Fitting a minibinder to an AcrR family regulator

A phenylalanine offers its ring from one helix of our target, an AcrR family transcriptional regulator from the Terrabacteria group. Around it runs a site that mixes aromatic, polar and charged side chains. Every structure and binding effect described here comes from computer prediction, not measurement.

The target: MNARKYLKQSAYRKIQKTPIEKLTVKDILEEAEVSKQTFYRYYQDKYALANEIYFELTQQGIIEPSQVNNEADWRRMYKQQFACFREHLPFIKHLYTSRETGCTLDFEIQSTIDFDKAYLKRKGADINDPRILFSLEAKDVGGTYAMRDWILRDMDVDDEEMVERFHLIIPQILVPYYE

The starting binder, 74 residues long: GDDEAEEVKEEDKEDVLRYVRAARARAKERGTDDEVTREYIKAQARRHAEIYAKALGDERYLDEVDEAVDEILA

Computed backbone of the complex, before any changes:
């Protein structure tokens, strides 16, 4: 328990300063005061450790689909997500500069799809309709990559403008459910 | 060894189940504990478990996690 916590604390601080590709497991172990054997008990590599940190940071305090009932809730959800990314920006950016973290984007996409399916089902959409499913998946893939690109540019667009841009990518078939 | 791997898998499973219990409790507190919400909680629990399974390089226990999650959400 304590060793895993120390590994995550060390990795978080190191990645804030340096892209994960340039860090070694040894760098992380030194600050955490944890053995190499203990590290590999939990993680097959440094990317696995960083991915776990990422998901813990982004899954805590997340707005659940049932809390989104109107446009004001939708805007609040995005602003809270943006605030989380801004709080941890150096870490998340230095994680996203690595191709080895592509599975982080895949899990982010799938988590967003899970959220949207629950939201749309609650709004009365038929999430088994191939046109609806295609549209929500395209929106969520595109939106995740747009978020990644924004993060890689130090989130250099203000939150209000970015909320409007994410609104603009809602596919026509889905618009009635997001009003 | 095998014993160490099983300890980590059990720790990971307990962490996933802790999330599920907390998420279910929040849904009950908010008055939103319905089928749609429970389906969402299960999906998120699966994503958490997959992160841990990938970290260990062993996905065999994911079915056990799904079953335990189903029991909690019943």
């Amino acid at each position: 328990m304590n060793a895993r916590k120390y590994l995550k604390q060390s990795a978080y601080r190191k990645i804030q300063k340096t892209p994960i590709e340039k860090l070694t497991v040894k760098d992380i172990l030194e600050e955490a005061e944890v053995s190499k054997q203990t590290f590999y008990r939990y993680y097959q590599d440094k990317y696995a450790l960083a991915n776990e940190i990422y998901f813990e940071l982004t899954q805590q305090g997340i707005i659940e689909p049932s809390q989104v009932n109107n446009e004001a809730d939708w805007r609040r959800m995005y602003k809270q997500q943006f605030a989380c990314f801004r709080e941890h920006l150096p870490f998340i950016k230095h994680l996203y500069t690595s191709r080895e973290t592509g599975c982080t984007l895949d899990f982010e996409i799938q988590s967003t799809i899970d959220f949207d399916k629950a939201y749309l089902k609650r709004k009365g959409a038929d999430i088994n309709d191939p046109r609806i499913l295609f549209s929500l998946e395209a929106k969520d893939v595109g939106g995740t990559y747009a978020m990644r690109d924004w993060i890689l540019r130090d989130m250099d667009v203000d939150d209000e403008e970015m909320v409007e841009r994410f609104h603009l990518i809602i596919p026509q078939i889905l618009v009635p459910y997001y009003e | 060894g095998d014993d160490e791997a099983e300890e980590v898998k059990e720790e990971d499973k307990e962490d996933v189940l802790r999330y599920v219990r907390a998420a279910r409790a929040r849904a009950k507190e908010r008055g939103t504990d319905d089928e749609v919400t429970r389906e969402y909680i299960k999906a998120q629990a699966r994503r958490h478990a997959e992160i841990y399974a990938k970290a260990l390089g062993d996905e065999r226990y994911l079915d056990e996690v799904d079953e335990a999650v189903d029991e909690i959400l019943a």

The binder meets the target mainly through its first two helices and the loop between them. Each variant is built on the working design, the best so far, and compared with it.

How does E39N/Y40D alter predicted recognition of the target?

Result: Recognition worsens sharply. The binder's second helix loses Glu39, which pairs with target Lys121, and Tyr40, which rests against target Pro65, Asp114, Phe115 and Ala118. No reliable bound structure emerges. Replacing a broad ring with a small acid beside Asp114 is a plausible cause, though the swaps are not separated.

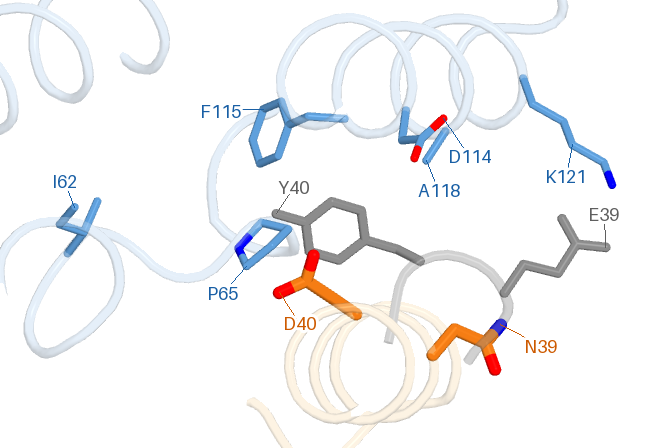
Y40D and E39N near target Pro65, Asp114, Phe115 and Lys121, with old side chains gray, new ones orange and target residues blue. Only one of the repeated predictions is pictured each time, with dashes for its possible hydrogen bonds; the text follows the consensus of the predictions, so the two can differ.

Is E39A/Y52H expected to hurt or help binding?

Result: Neither. Binder Ala39 gives up the salt bridge to target Lys121, while His52, also on the second helix, hydrogen-bonds to target Glu52, which the tyrosine lay against. The bridge looks dispensable, unless other changes compensate.

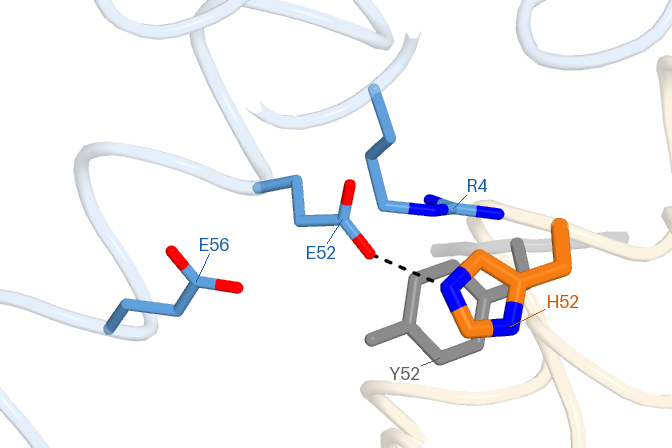
Y52H with target Arg4, Glu52 and Glu56.

Is E4D/R26F positive, negative or null for predicted affinity?

Result: Strongly negative, most likely. On the binder's first helix, the shorter Asp4 hardly reaches target Arg41. Phe26 leans on target Gln67 but cannot replace the arginine's salt bridge to target Glu64. Either loss could matter.

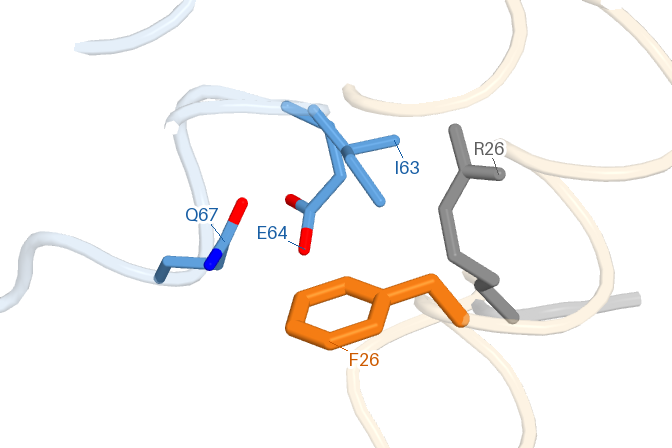
R26F with target Ile63, Glu64 and Gln67.

Should V8W/R47K be considered a downgrade from the working design?

Result: Yes, a large predicted downgrade. Binder Val8 fits against target Arg41 and Tyr42. Tryptophan spreads instead across Tyr42, Thr38, Val34 and residues near the target's N-terminus, and the binder shifts, perhaps to accommodate it. Binder Lys47 keeps the arginine's bridge to target Asp114 but loses its contact with Gln110.

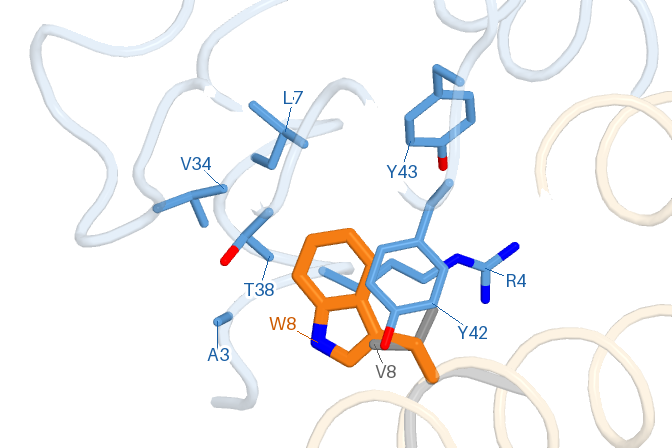
V8W with target Arg4, Leu7, Thr38 and Tyr42, the old binder laid onto the new pose.

Briefly: E11N/I51V and predicted binding?

Result: Impairs it badly. Binder Glu11, on the first helix, only grazes target Arg4 and Tyr42, and asparagine makes no lasting contact. On the second helix, Val51 still meets target Phe55 and Phe107, as isoleucine does. These modest changes do not explain so large a drop.

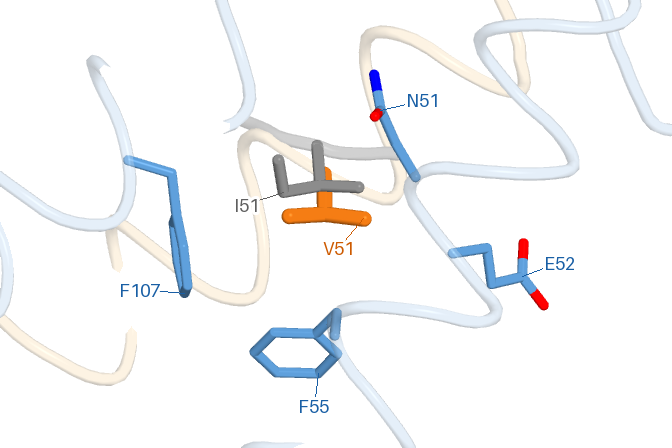
I51V with target Asn51, Glu52, Phe55 and Phe107.

Does V8D/A55Q retain less predicted affinity than the working design?

Result: Yes, much less. Binder Asp8 forms a salt bridge with target Arg41 but leaves Tyr42. Gln55, at the end of the binder's second helix, touches target Tyr42 and Tyr43 but loses alanine's backbone hydrogen bond to target Gln44. The binder shifts, suggesting that one or both positions suit a compact, nonpolar side chain.

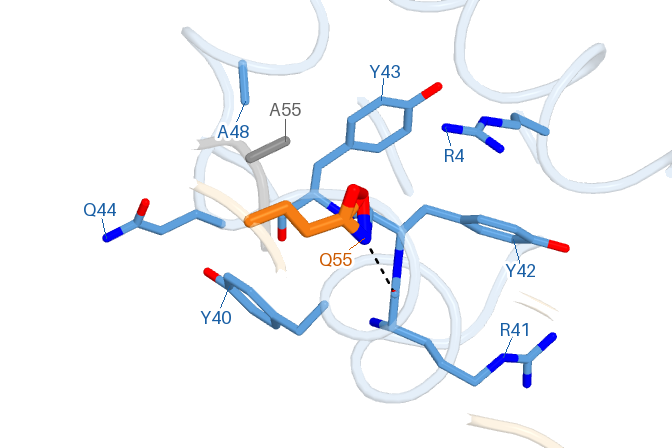
A55Q with target Arg41, Tyr42, Tyr43 and Gln44.

How does T32S/I51V change recognition in the model?

Result: Recognition is essentially unchanged. In the binder's loop, Ser32 hydrogen-bonds to target Ser66, which threonine simply touches. Binder Val51 contacts target Glu52, Phe55 and Phe107. Valine is tolerated here, which casts suspicion on E11N in the earlier pairing.

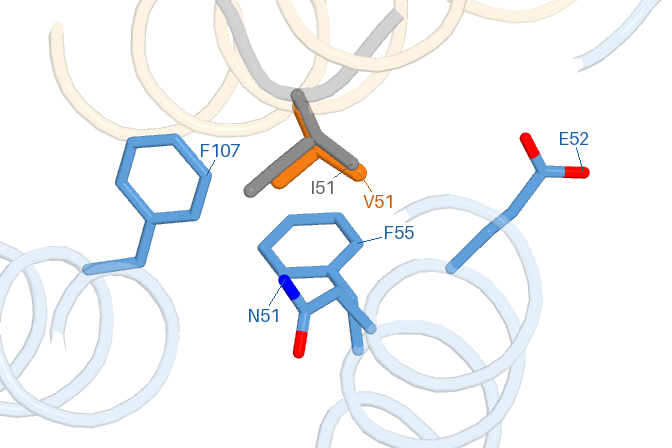
I51V with target Asn51, Glu52, Phe55 and Phe107.

Does the prediction have D12S/Y61F hurting or helping binding?

Result: It helps. On the binder's first helix, Ser12 hydrogen-bonds to target Arg4 in place of aspartate's salt bridge. Neighbouring Glu11 takes over that bridge and also hydrogen-bonds to target Tyr42, so thinning a cluster of acids may let the remaining one settle. Position 61, on the binder's third helix, has no stable target contact either way, but could act through the fold. Both swaps enter the working design.

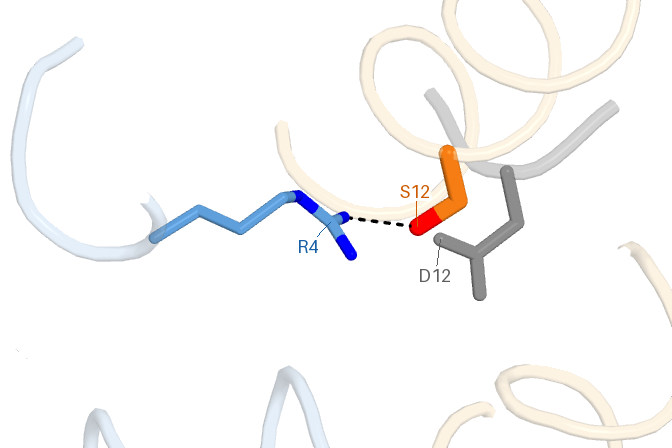
D12S with target Arg4.

How does E4I/R30E rate for computed affinity: positive, negative or null?

Result: Negative, most likely. In the updated working design, binder Glu4 pairs with target Arg41 and binder Arg30 with target Glu64. Ile4 still touches Arg41 and Glu30 still hydrogen-bonds to target Gln67, but both salt bridges disappear. Charge matching probably matters at one or both ends of the first helix.

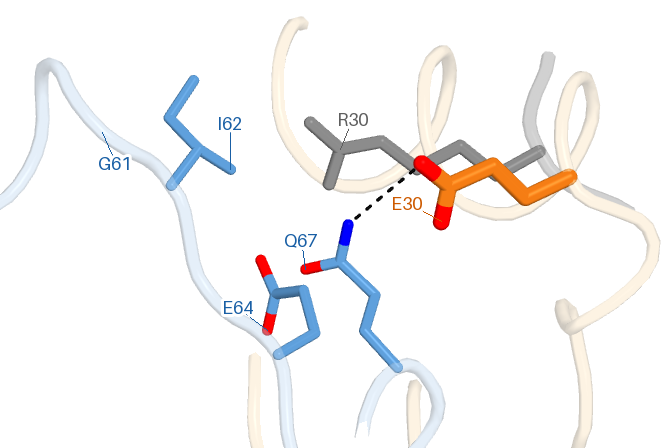
R30E with target Glu64 and Gln67.

Would K54L/A55I count as a downgrade?

Result: Yes, a predicted downgrade. Binder Leu54 touches target Gln44 just as lysine does. Ile55 extends alanine's contact with target Tyr43 to the target's Tyr40 and Gln44. The extra contact brings no net benefit, perhaps because a branched side chain crowds this corner.

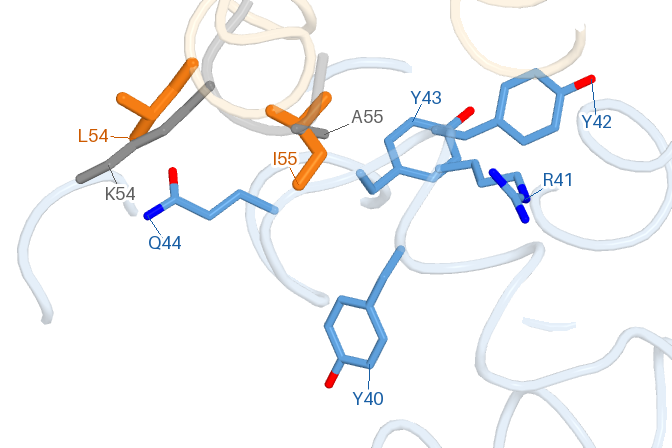
A55I and K54L with target Tyr40, Tyr43 and Gln44.

In short, what is E39N/I51S expected to do to binding?

Result: Impair it. Binder Ile51 now nestles among target Tyr43, Ala48, Asn51, Glu52 and Phe107, whereas small, polar serine merely brushes Ala48. Binder Asn39 drops the bridge to target Lys121. Since an earlier variant tolerates losing that bridge, the vacated space at position 51 is the likelier cause.

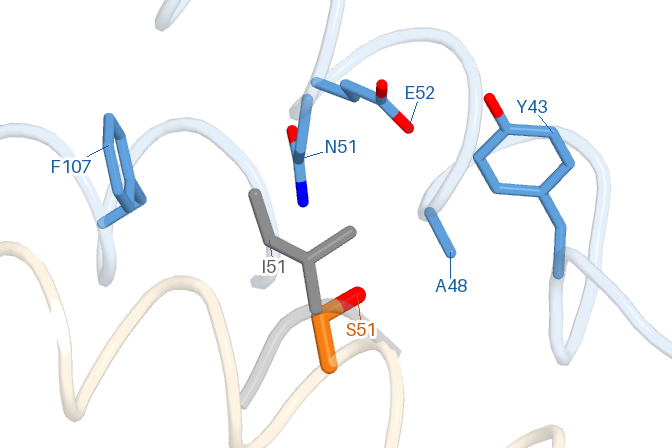
I51S with target Tyr43, Ala48, Asn51, Glu52 and Phe107.

Is D34Q/I51F predicted to hold less affinity than the working design?

Result: Yes, it holds less. In the binder's loop, Gln34 loses aspartate's salt bridge to target Arg122. Binder Phe51 reaches target Phe55 and keeps Phe107, but leaves Tyr43 and Ala48. The lost charge pair, an awkwardly fitting ring, or both could be responsible.

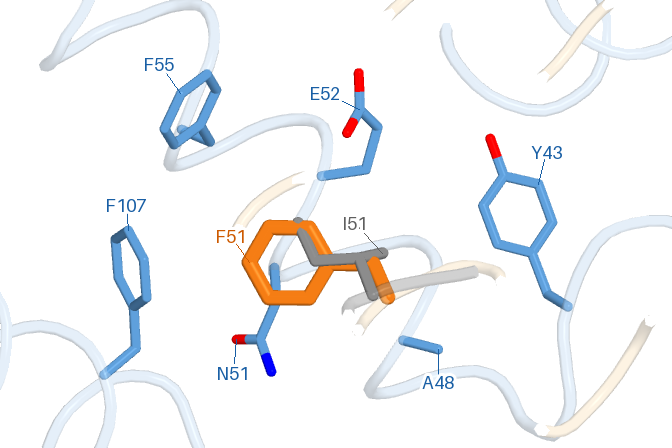
I51F with target Tyr43, Ala48, Phe55 and Phe107.

What does Y19F/H48L do to modelled recognition?

Result: Recognition improves. Binder positions 19 and 48, on the first and second helices, both touch target Phe55 before and after. Phe19 also exchanges a contact with target Gln60 for one with Gln59. Dropping a hydroxyl and replacing histidine with leucine plausibly gives Phe55 a more hydrophobic cover. Neither swap can be credited alone, and both join the working design.

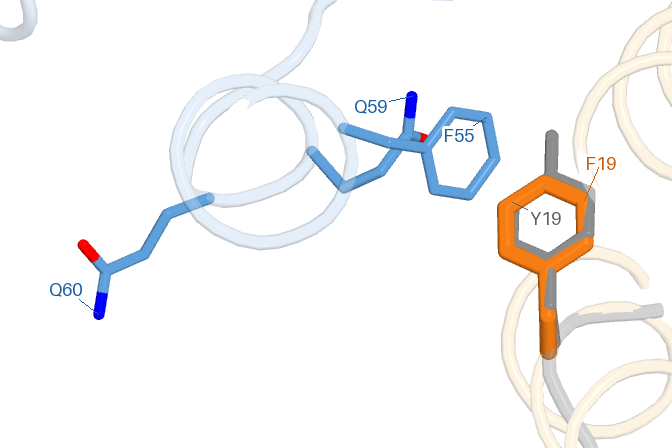
Y19F with target Phe55, Gln59 and Gln60.

Is Y40W/A55L predicted to hurt binding or help it?

Result: It hurts, severely. Binder Trp40 keeps all the tyrosine's partners and adds target Ile62 and Glu64. Binder Leu55 adds target Arg41 and Gln44 to alanine's Tyr42 and Tyr43. The contacts alone do not explain the fall, though one or both side chains may be too bulky.

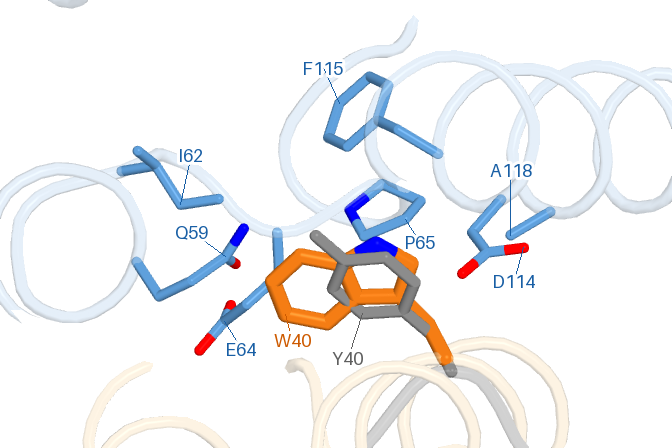
Y40W with target Ile62, Glu64, Pro65, Asp114, Phe115 and Ala118.

Positive, negative or null: where does I51W/A55F leave predicted affinity?

Result: Heavily negative, most likely. Binder Trp51 abandons target Ala48, Glu52 and Phe107 for Phe55 and Cys103, while binder Phe19 and Gln44 lose their hold on target Phe55. The binder's new Phe55 presses against target residues 41 to 44. Every variant that enlarges binder Ala55 fares worse, suggesting limited room, although each carries a second swap.

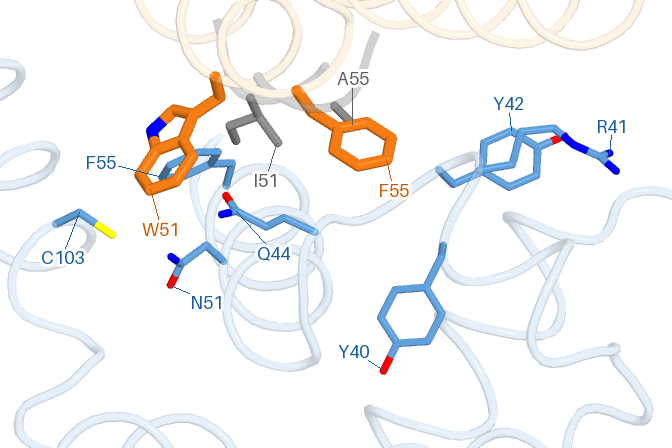
I51W and A55F with target Tyr42, Gln44, Asn51, Phe55 and Cys103.

Does V36Q/A43R amount to a downgrade from the working design?

Result: No, it is predicted to be a lateral move. On the binder's second helix, Gln36 trades valine's packing against target Ala118, Lys121 and Arg122 for a hydrogen bond to Arg122. Binder Arg43 bridges to target Asp114, which alanine scarcely reaches, while the Glu39 bridge to target Lys121 lapses. Gains and losses may cancel.

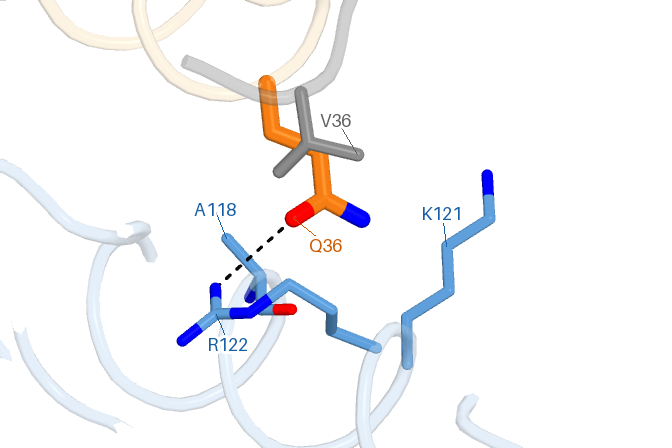
V36Q with target Ala118, Lys121 and Arg122.

Briefly: E11D/I51L and computed binding?

Result: No real effect. Binder Asp11 keeps the hydrogen bond to target Tyr42, though not glutamate's packing against it. Binder Leu51 loses target Ala48 but keeps Asn51, Glu52 and Phe107. Both swaps seem to preserve the chemistry these positions need.

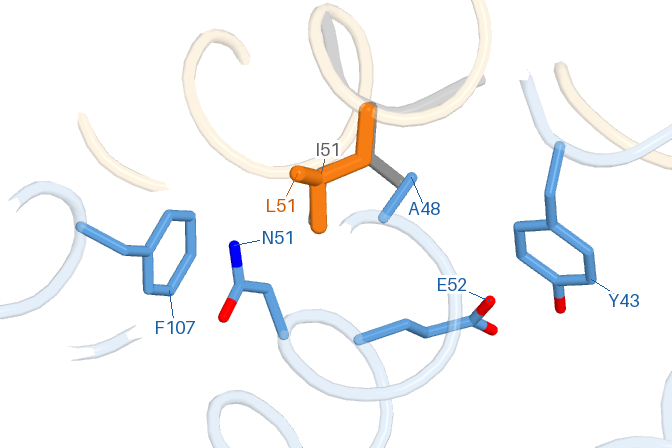
I51L with target Tyr43, Ala48, Asn51, Glu52 and Phe107.

The best design overall carries D12S/Y19F/H48L/Y61F. It is predicted to bind far better than the starting design, and its interface is modelled with confidence.

Its sequence: GDDEAEEVKEESKEDVLRFVRAARARAKERGTDDEVTREYIKAQARRLAEIYAKALGDERFLDEVDEAVDEILA

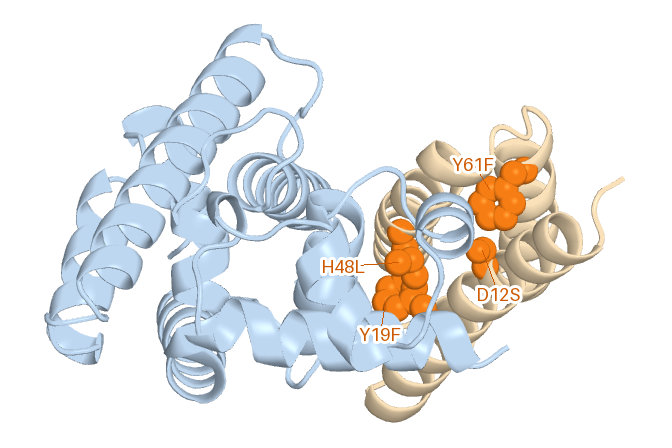
The final complex, with the target pale blue, the binder pale orange and side chains that differ from the start as orange spheres.

What does this target want from a binder? Because the swaps come in pairs, preferences at single positions are inferences. The predictions favor a hydrophobic cover for target Phe55, supplied by binder Phe19 and Leu48, and a medium aliphatic side chain at binder position 51 against target Phe107. Isoleucine fits there, and valine or leucine can be tolerated. They also favor keeping binder Tyr40 against target Pro65 and Phe115, with compact Val8 and Ala55 beside target Tyr42.

Around that core, the favored design matches charges: binder Glu4 with target Arg41, Arg30 with target Glu64, and Arg47 with target Asp114. An acid at binder position 11 hydrogen-bonds to target Tyr42, while neutral Ser12 serves target Arg4. The bridge from binder Glu39 to target Lys121 appears optional.

The predictions argue against enlarging binder positions 8, 40 or 55, putting an acid at 8 or 40, placing serine or an aromatic ring at 51, or removing the charges at 4, 26, 30 and 34. On this surface, a side chain of the right size and polarity seems to count for more than one that touches more residues.